# Refining a nanobody against a RelE/ParE family toxin

The target is a bacterial RelE/ParE family toxin from a type II toxin-antitoxin system. Its binding site combines a helical face with nearby loops, strand residues and the N-terminus.

Target sequence: MMDDQKRVTVAFYRTNLGREPVREWLKALDPADRKIVGDDLQTLEYGWPLGMPLCRAIRSHKGLWEVRSNLSSGRIARVLFCMVGGRMVLLHAFIKKTQKTPDHELNVAAKRMKGEKDD

Starting nanobody: QVQLQESGGGLVQAGGSLRLSCAASGNILNAILAGWYRQAPGKERELVAGITRRSLGLYADSVKGRFTISRDNAKNTVYLQMNSLKPEDTAVYYCAVLKRDSANRSEAKLYWGQGTQVTVSS

Co-folded model of the target and the binder:
């Protein structure tokens, strides 16, 4: 029996108005894709640290990580997060089929990460 | 409920190979993760390798390229092929299945086998 087996715990970034953008994004996914992303996040909770193909560090932004989930549609969901005190704080999420990640997605996550780490 | 039975452990010289098997009595096809943890004396149990519901293999950095996880859905069995074994791989290896509890808030639970000893002599 290995009861307290989580290595890290998922937490949701919260805006000043109390909204949780990644939670809302997950709820907007169709059920099959929400299950895929949720299962991948839970895998990280119990198996952290893990790397590719599931998870990678974002080289251009120190402390920023991404989870990569292959959706049933063939698209790739990406959830950007940072680690704060054993918490895997989900900062920003999007779906992208192209290889190039727009800088604005990274900038949103980086701004949120700064708020989590500074205050 | 899931019952897990490991086999294939033993004593092997460095550089050798072993294949671990884990036969499950419950349905593991819906498991979030099925795989192997290991625990050396005085150390914490760590994930070695796992296979996800969608058949993605995941590995600890220390075993990448040497170990291969696989699953036989017809036999409800998970395998760990361990090649190029090193003395540092000596540990008790535990089959583990991460599965969501259908009765509660969809909370996951990690189920364990009893463990099998792997000893790698130099």
């Amino acid at each position: 029996m290995m009861d307290d087996q989580k290595r890290v715990t998922v937490a949701f970034y919260r805006t000043n108005l109390g909204r949780e953008p990644v939670r809302e994004w997950l709820k907007a996914l169709d059920p099959a894709d929400r299950k895929i992303v949720g299962d991948d996040l839970q895998t990280l909770e119990y198996g952290w640290p893990l790397g590719m193909p599931l998870c990678r560090a974002i080289r251009s932004h120190k402390g920023l990580w991404e989870v990569r989930s292959n959706l049933s549609s063939g698209r790739i969901a990406r959830v950007l997060f940072c680690m704060v005190g054993g918490r895997m704080v989900l900062l920003h999420a999007f779906i992208k089929k192209t290889q190039k990640t727009p800088d604005h997605e990274l900038n949103v996550a980086a701004k949120r990460m700064k708020g989590e780490k500074d205050d | 409920q899931v019952q897990l039975q490991e086999s294939g452990g033993g004593l092997v010289q460095a550089g050798g190979s072993l294949r671990l098997s884990c036969a499950a009595s419950g349905n593991i096809l819906n498991a979030i993760l099925a795989g192997w943890y290991r625990q050396a004396p005085g150390k914490e149990r760590e994930l070695v390798a796992g296979i996800t519901r969608r058949s993605l293999g995941l590995y600890a950095d220390s075993v990448k390229g040497r170990f291969t996880i696989s699953r036989d859905n017809a036999k409800n069995t998970v395998y760990l092929q361990m090649n190029s074994l090193k003395p540092e791989d000596t540990a008790v290896y535990y089959c583990a299945v991460l599965k969501r509890d259908s009765a509660n808030r969809s909370e996951a639970k990690l189920y364990w086998g009893q463990g099998t000893q792997v000893t790698v002599s130099s």

Residues are numbered sequentially along each chain, without an antibody numbering scheme. All structures and binding effects here come from computation, not experiment.

Initially, the nanobody's CDR1 and CDR3 met the helical face around target D39, Q42 and Y46, while CDR2 reached target I36 and the L50–L54 loop. This was the first working design. Every mutation below is in the nanobody.

## Step 1: G57L + L58W

This CDR2 pair scored far below the working design. L58 had rested against target L50, P53 and L54, while G57 grazed target P53. The variant had no reliable pose, so crowding by the larger side chains is only a possibility.

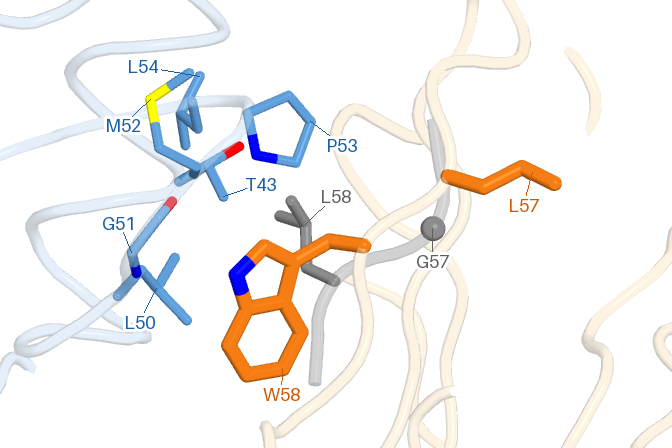
G57L and L58W near target L50–L54, with old side chains gray, new ones orange and target residues blue. The close-ups each come from a single predicted structure, whose polar contacts are dashed; the text goes by what most predictions agree on, which may be fewer bonds.

## Step 2: R53Q + R54T + L110F

The modelled interface deteriorated. In CDR2, Q53 traded a salt bridge with target D39 for a hydrogen bond to target K35, and T54 still touched target I36. In CDR3, F110 stayed against target Y46 and bonded through its backbone to target D4. New contacts elsewhere apparently did not offset losses at nanobody Y37, L47 and L58.

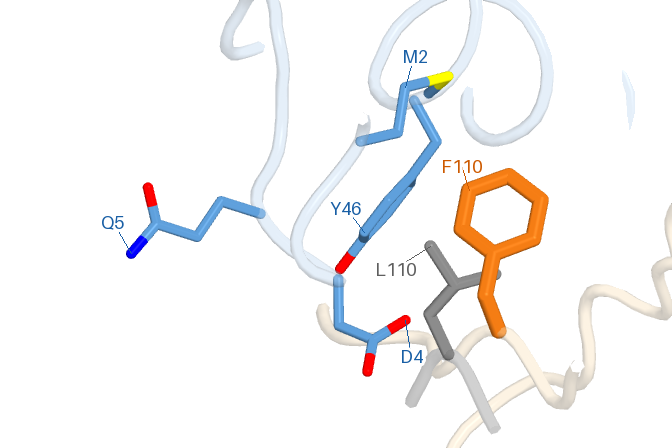
L110F with target M2, D4, Q5 and Y46.

## Step 3: R53L + R54M + A108Q

These mutations were predicted to impair binding. Q108 in CDR3 packed and hydrogen-bonded with target Q42 and Y46. However, L53 could not form the salt bridge to target D39, and M54 let go of target I36. The CDR2 losses may have outweighed the gain.

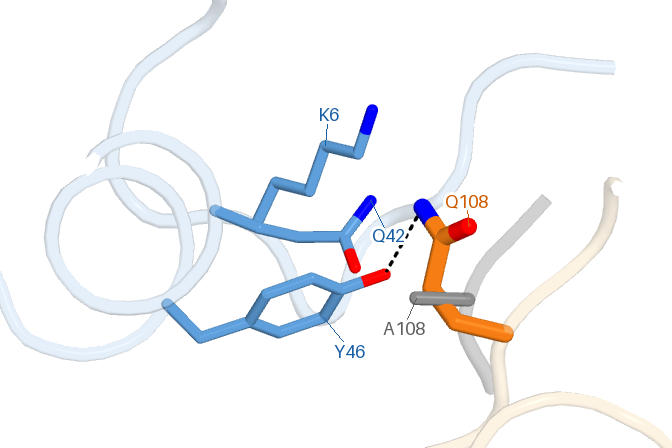
A108Q with target K6, Q42 and Y46.

## Step 4: R54T + L98F

The pair came out far behind in the prediction. R54 had contacted target I36, and L98 in CDR3 had leaned on target Y46. No dependable pose emerged to explain the drop, though R54T had allowed one in step 2, casting suspicion on L98F.

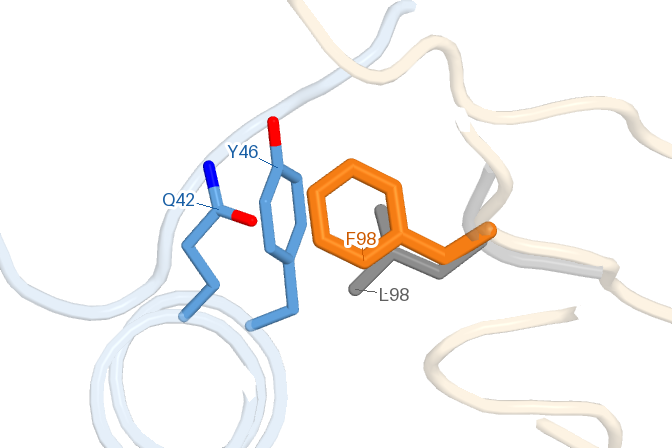
L98F with target Q42 and Y46.

## Step 5: R53S + S102A + E107S

This variant scored about level with the working design and was not kept. CDR3 positions 102 and 107 had no stable target contact before or after. S53 gave up the salt bridge to target D39 but also removed a positive charge near target K35, effects that may have cancelled.

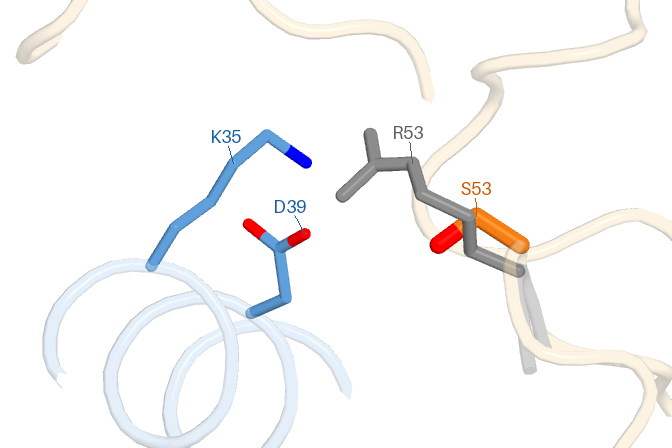
R53S with target K35 and D39.

## Step 6: G57S + L98F + L110M

The modelled interface deteriorated sharply. S57, like glycine, only brushed target P53. F98 packed against target Q42 and Y46, and M110 against target D4 and Y46, but nanobody A108 lost its backbone hydrogen bond to that tyrosine. The phenylalanine may have disturbed the fit of CDR3.

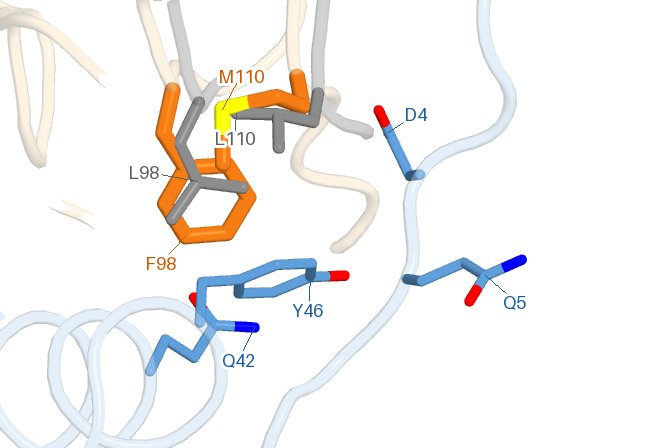
L110M and L98F with target D4, Q5, Q42 and Y46.

## Step 7: R53S + G57L

This combination was predicted to boost binding and became the working design. S53 again gave up the salt bridge to target D39, and L57 hardly touched target P53. Nanobody L56, however, gained packing on target L54, and nanobody R100 no longer sat near the like-charged target K35. Since R53S had appeared in a neutral variant, G57L may have helped indirectly by adjusting CDR2.

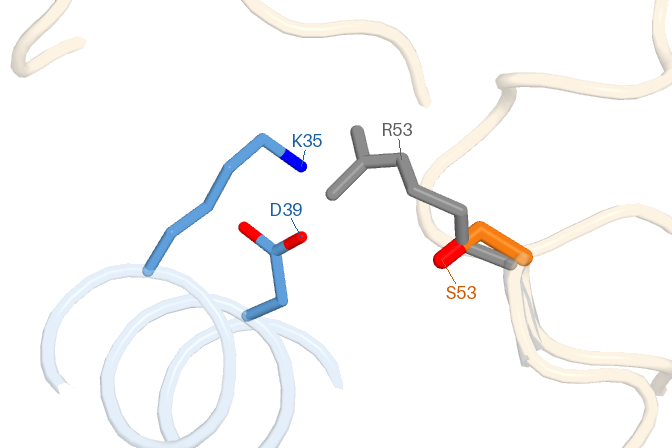
R53S beside target K35 and D39.

## Step 8: R54M + L58W + L110I

The variant scored far below the new working design. M54 kept contact with target I36 but lost a salt bridge that R54 now made with target D40. W58 retained target L50 and hydrogen-bonded to the target G51 backbone, but lost target P53 and L54. I110 kept target Y46 and lost target Q5. Together with step 1, this suggested that tryptophan fits poorly at 58.

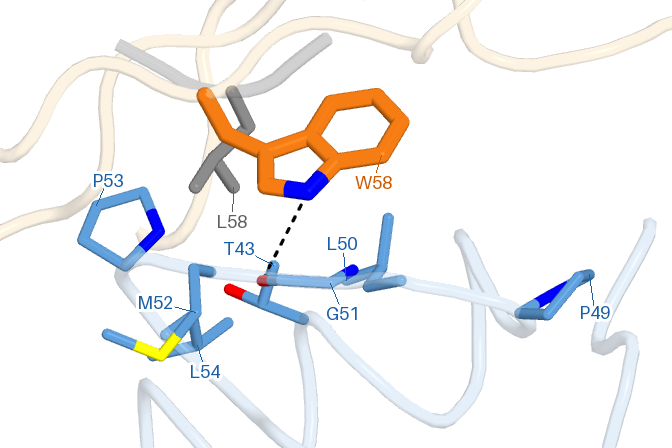
L58W with target T43 and the P49–L54 stretch.

## Step 9: L98V + A108W + L110H

These CDR3 mutations were predicted to diminish binding greatly. All three new residues touched target Y46; W108 also hydrogen-bonded to target Q42, and H110 to the target Y46 backbone. Yet the pose shifted, and framework residues Y37, R45 and L47 lost contacts. Tryptophan in place of a small alanine may have displaced the nanobody.

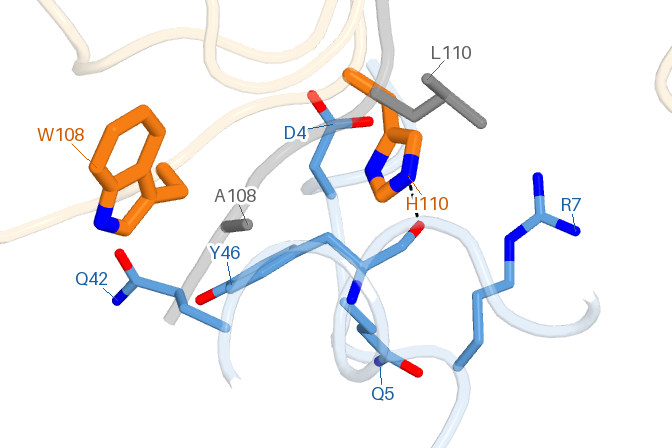
L110H and A108W with target D4, Q5, R7, Q42 and Y46, the old binder overlaid on the new pose.

## Step 10: I32L + L56Q + L110F

The trio came out ahead in the prediction and was carried forward. In CDR1, L32 kept contact with target D39, added target Q42 and bonded through its backbone to target T43. Q56 held target P53 but lost target L54, while F110 held target Y46 but lost target Q5.

The pose shifted, costing contacts at nanobody L33, Y37 and R45, but giving nanobody R54 a hydrogen bond to the target N70 backbone and nanobody R105 a backbone bond to target Q42. The benefit may have come from this new seating rather than any single mutation.

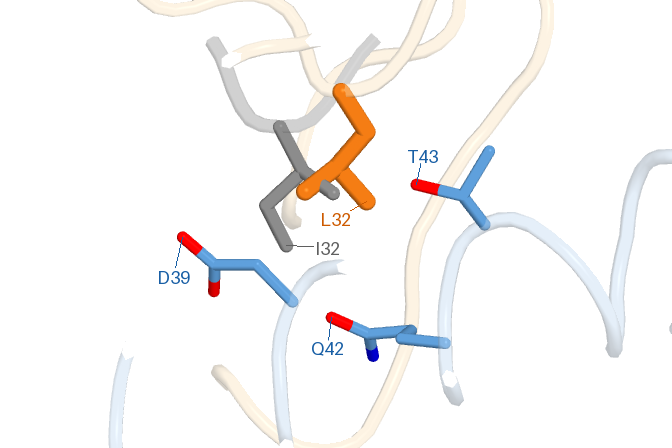
I32L with target D39, Q42 and T43.

## Step 11: L58G + S106R + E107R

The modelled interface deteriorated severely. The CDR3 arginines changed little locally: position 106 kept its backbone bond to target Q42, and 107 remained peripheral. Glycine at 58, however, removed the hydrophobic packing on target L50, P53 and L54, the likeliest cause. Nanobody R54 also lost its bond to target N70.

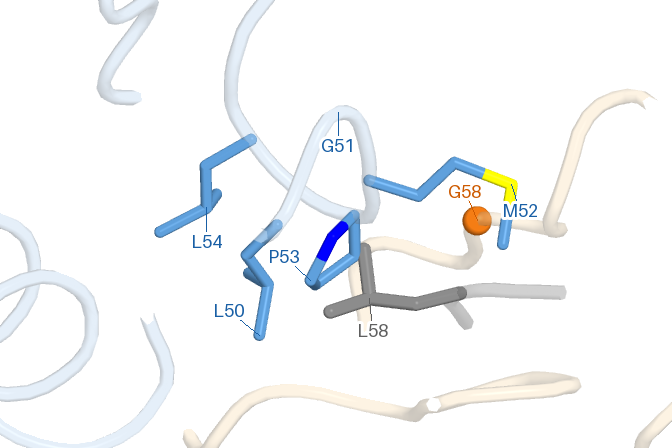
L58G with the target L50–L54 loop.

## Step 12: S53K + E107V + F110W

These mutations were predicted to improve binding, and the variant became the working design. K53 packed against target D39 and restored the salt bridge, despite the nearby target K35. W110 spanned target M2 and Y46 and hydrogen-bonded to the latter's backbone, as tryptophan's ring NH allows and phenylalanine's ring does not. V107 stayed peripheral, while nanobody Q56 gained target L54 and a bond to the target R68 backbone. K53 and W110 plausibly both contributed.

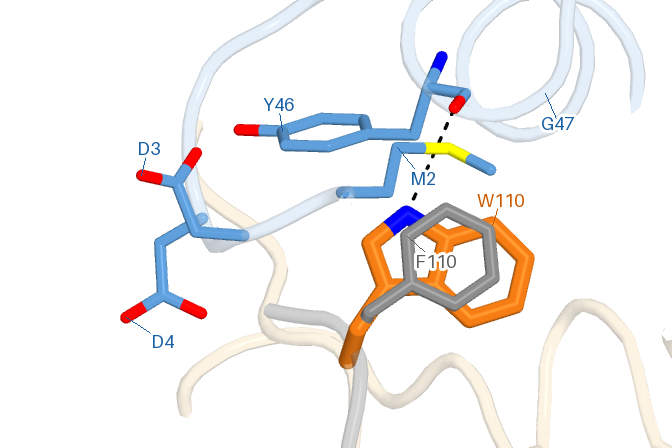
F110W with target M2, D3, D4, Y46 and G47.

## Step 13: R54L + K109R

This pair scored below the working design. R54 had packed on target I36 and hydrogen-bonded to the backbones of target N70 and L71. Leucine, shorter and nonpolar, made only glancing contacts. R109 in CDR3 loosened the lysine's contact with target D4, and nanobody K53 and Q56 also lost contacts, suggesting that R54 helps hold CDR2 in place.

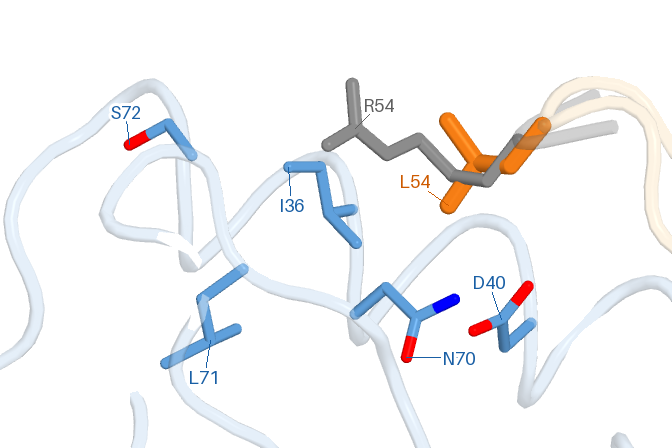
R54L with target I36, D40, N70, L71 and S72.

## Step 14: R100N + W110N

The two asparagines came out behind in the prediction. N100 hydrogen-bonded to target D39 and Q42 but lacked the arginine's salt bridge, although nanobody R105 formed one with target D39. N110 lost the packing on target M2 and Y46 and the bond to the tyrosine's backbone. Losing the large ring probably mattered.

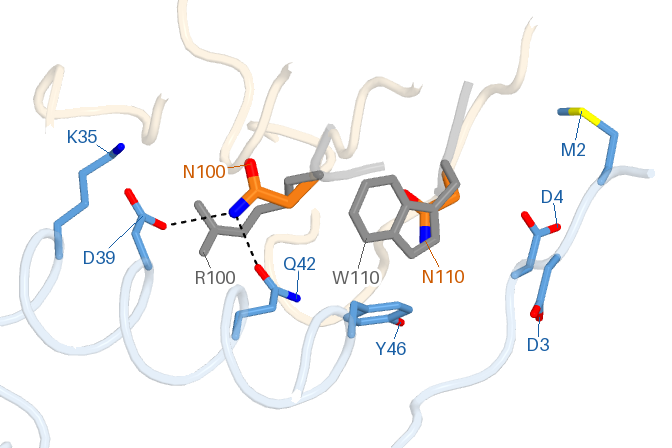
W110N and R100N with target M2–D4, K35, D39, Q42 and Y46.

## Step 15: L32I + Q56R + A108S

The set was predicted to impair binding severely. L32 had contacted target D39 and Q42, Q56 had linked target P53, L54 and R68, and A108 had nestled against target Y46. An arginine near target R68 could be repelled, but without a trustworthy pose the cause stayed unresolved.

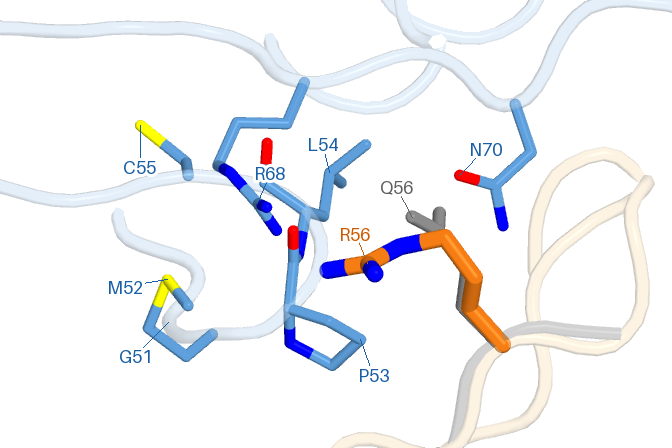
Q56R with target G51–C55, R68 and N70, the variant overlaid on the earlier design's pose.

## What this target wants

The best design came from step 12 and scored far above the start, with a confidently modelled interface. It carried I32L, R53K, L56Q, G57L, E107V and L110W.

Final nanobody: QVQLQESGGGLVQAGGSLRLSCAASGNILNALLAGWYRQAPGKERELVAGITKRSQLLYADSVKGRFTISRDNAKNTVYLQMNSLKPEDTAVYYCAVLKRDSANRSVAKWYWGQGTQVTVSS

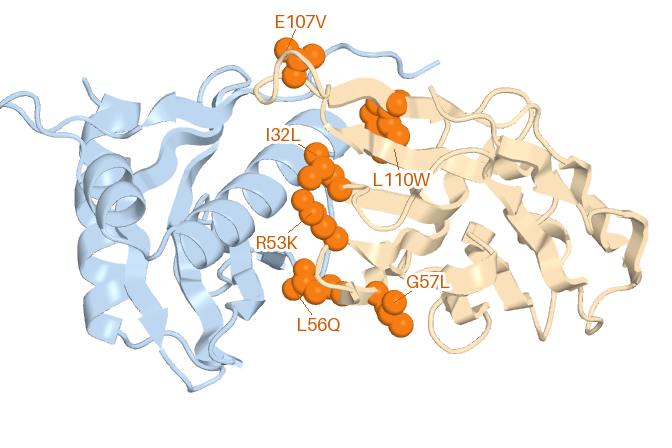
The final complex, with the target pale blue, the nanobody pale orange and mutated side chains as orange spheres.

Because mutations came in groups, individual preferences are inferred. Around target Y46, the predictions favor nanobody L98, a small A108 and a large W110, which joins framework W112 against target M2. At target D39 and Q42, they favor L32 for packing and the positive K53 and R100 for salt bridges, although serine was tolerated at 53.

In CDR2, they favor R54, which can both pack on target I36 and donate hydrogen bonds to the backbone of target N70 and L71. They also favor a polar Q56 reaching target R68 and a medium-sized hydrophobic L58 against target L50.

The predictions argue against replacing nanobody R54, L58, L98 or A108, since every variant that did so came out behind. They also discourage adding bulk at 58, 98 or 108 merely to gain contacts, as local gains came with losses nearby or across the interface.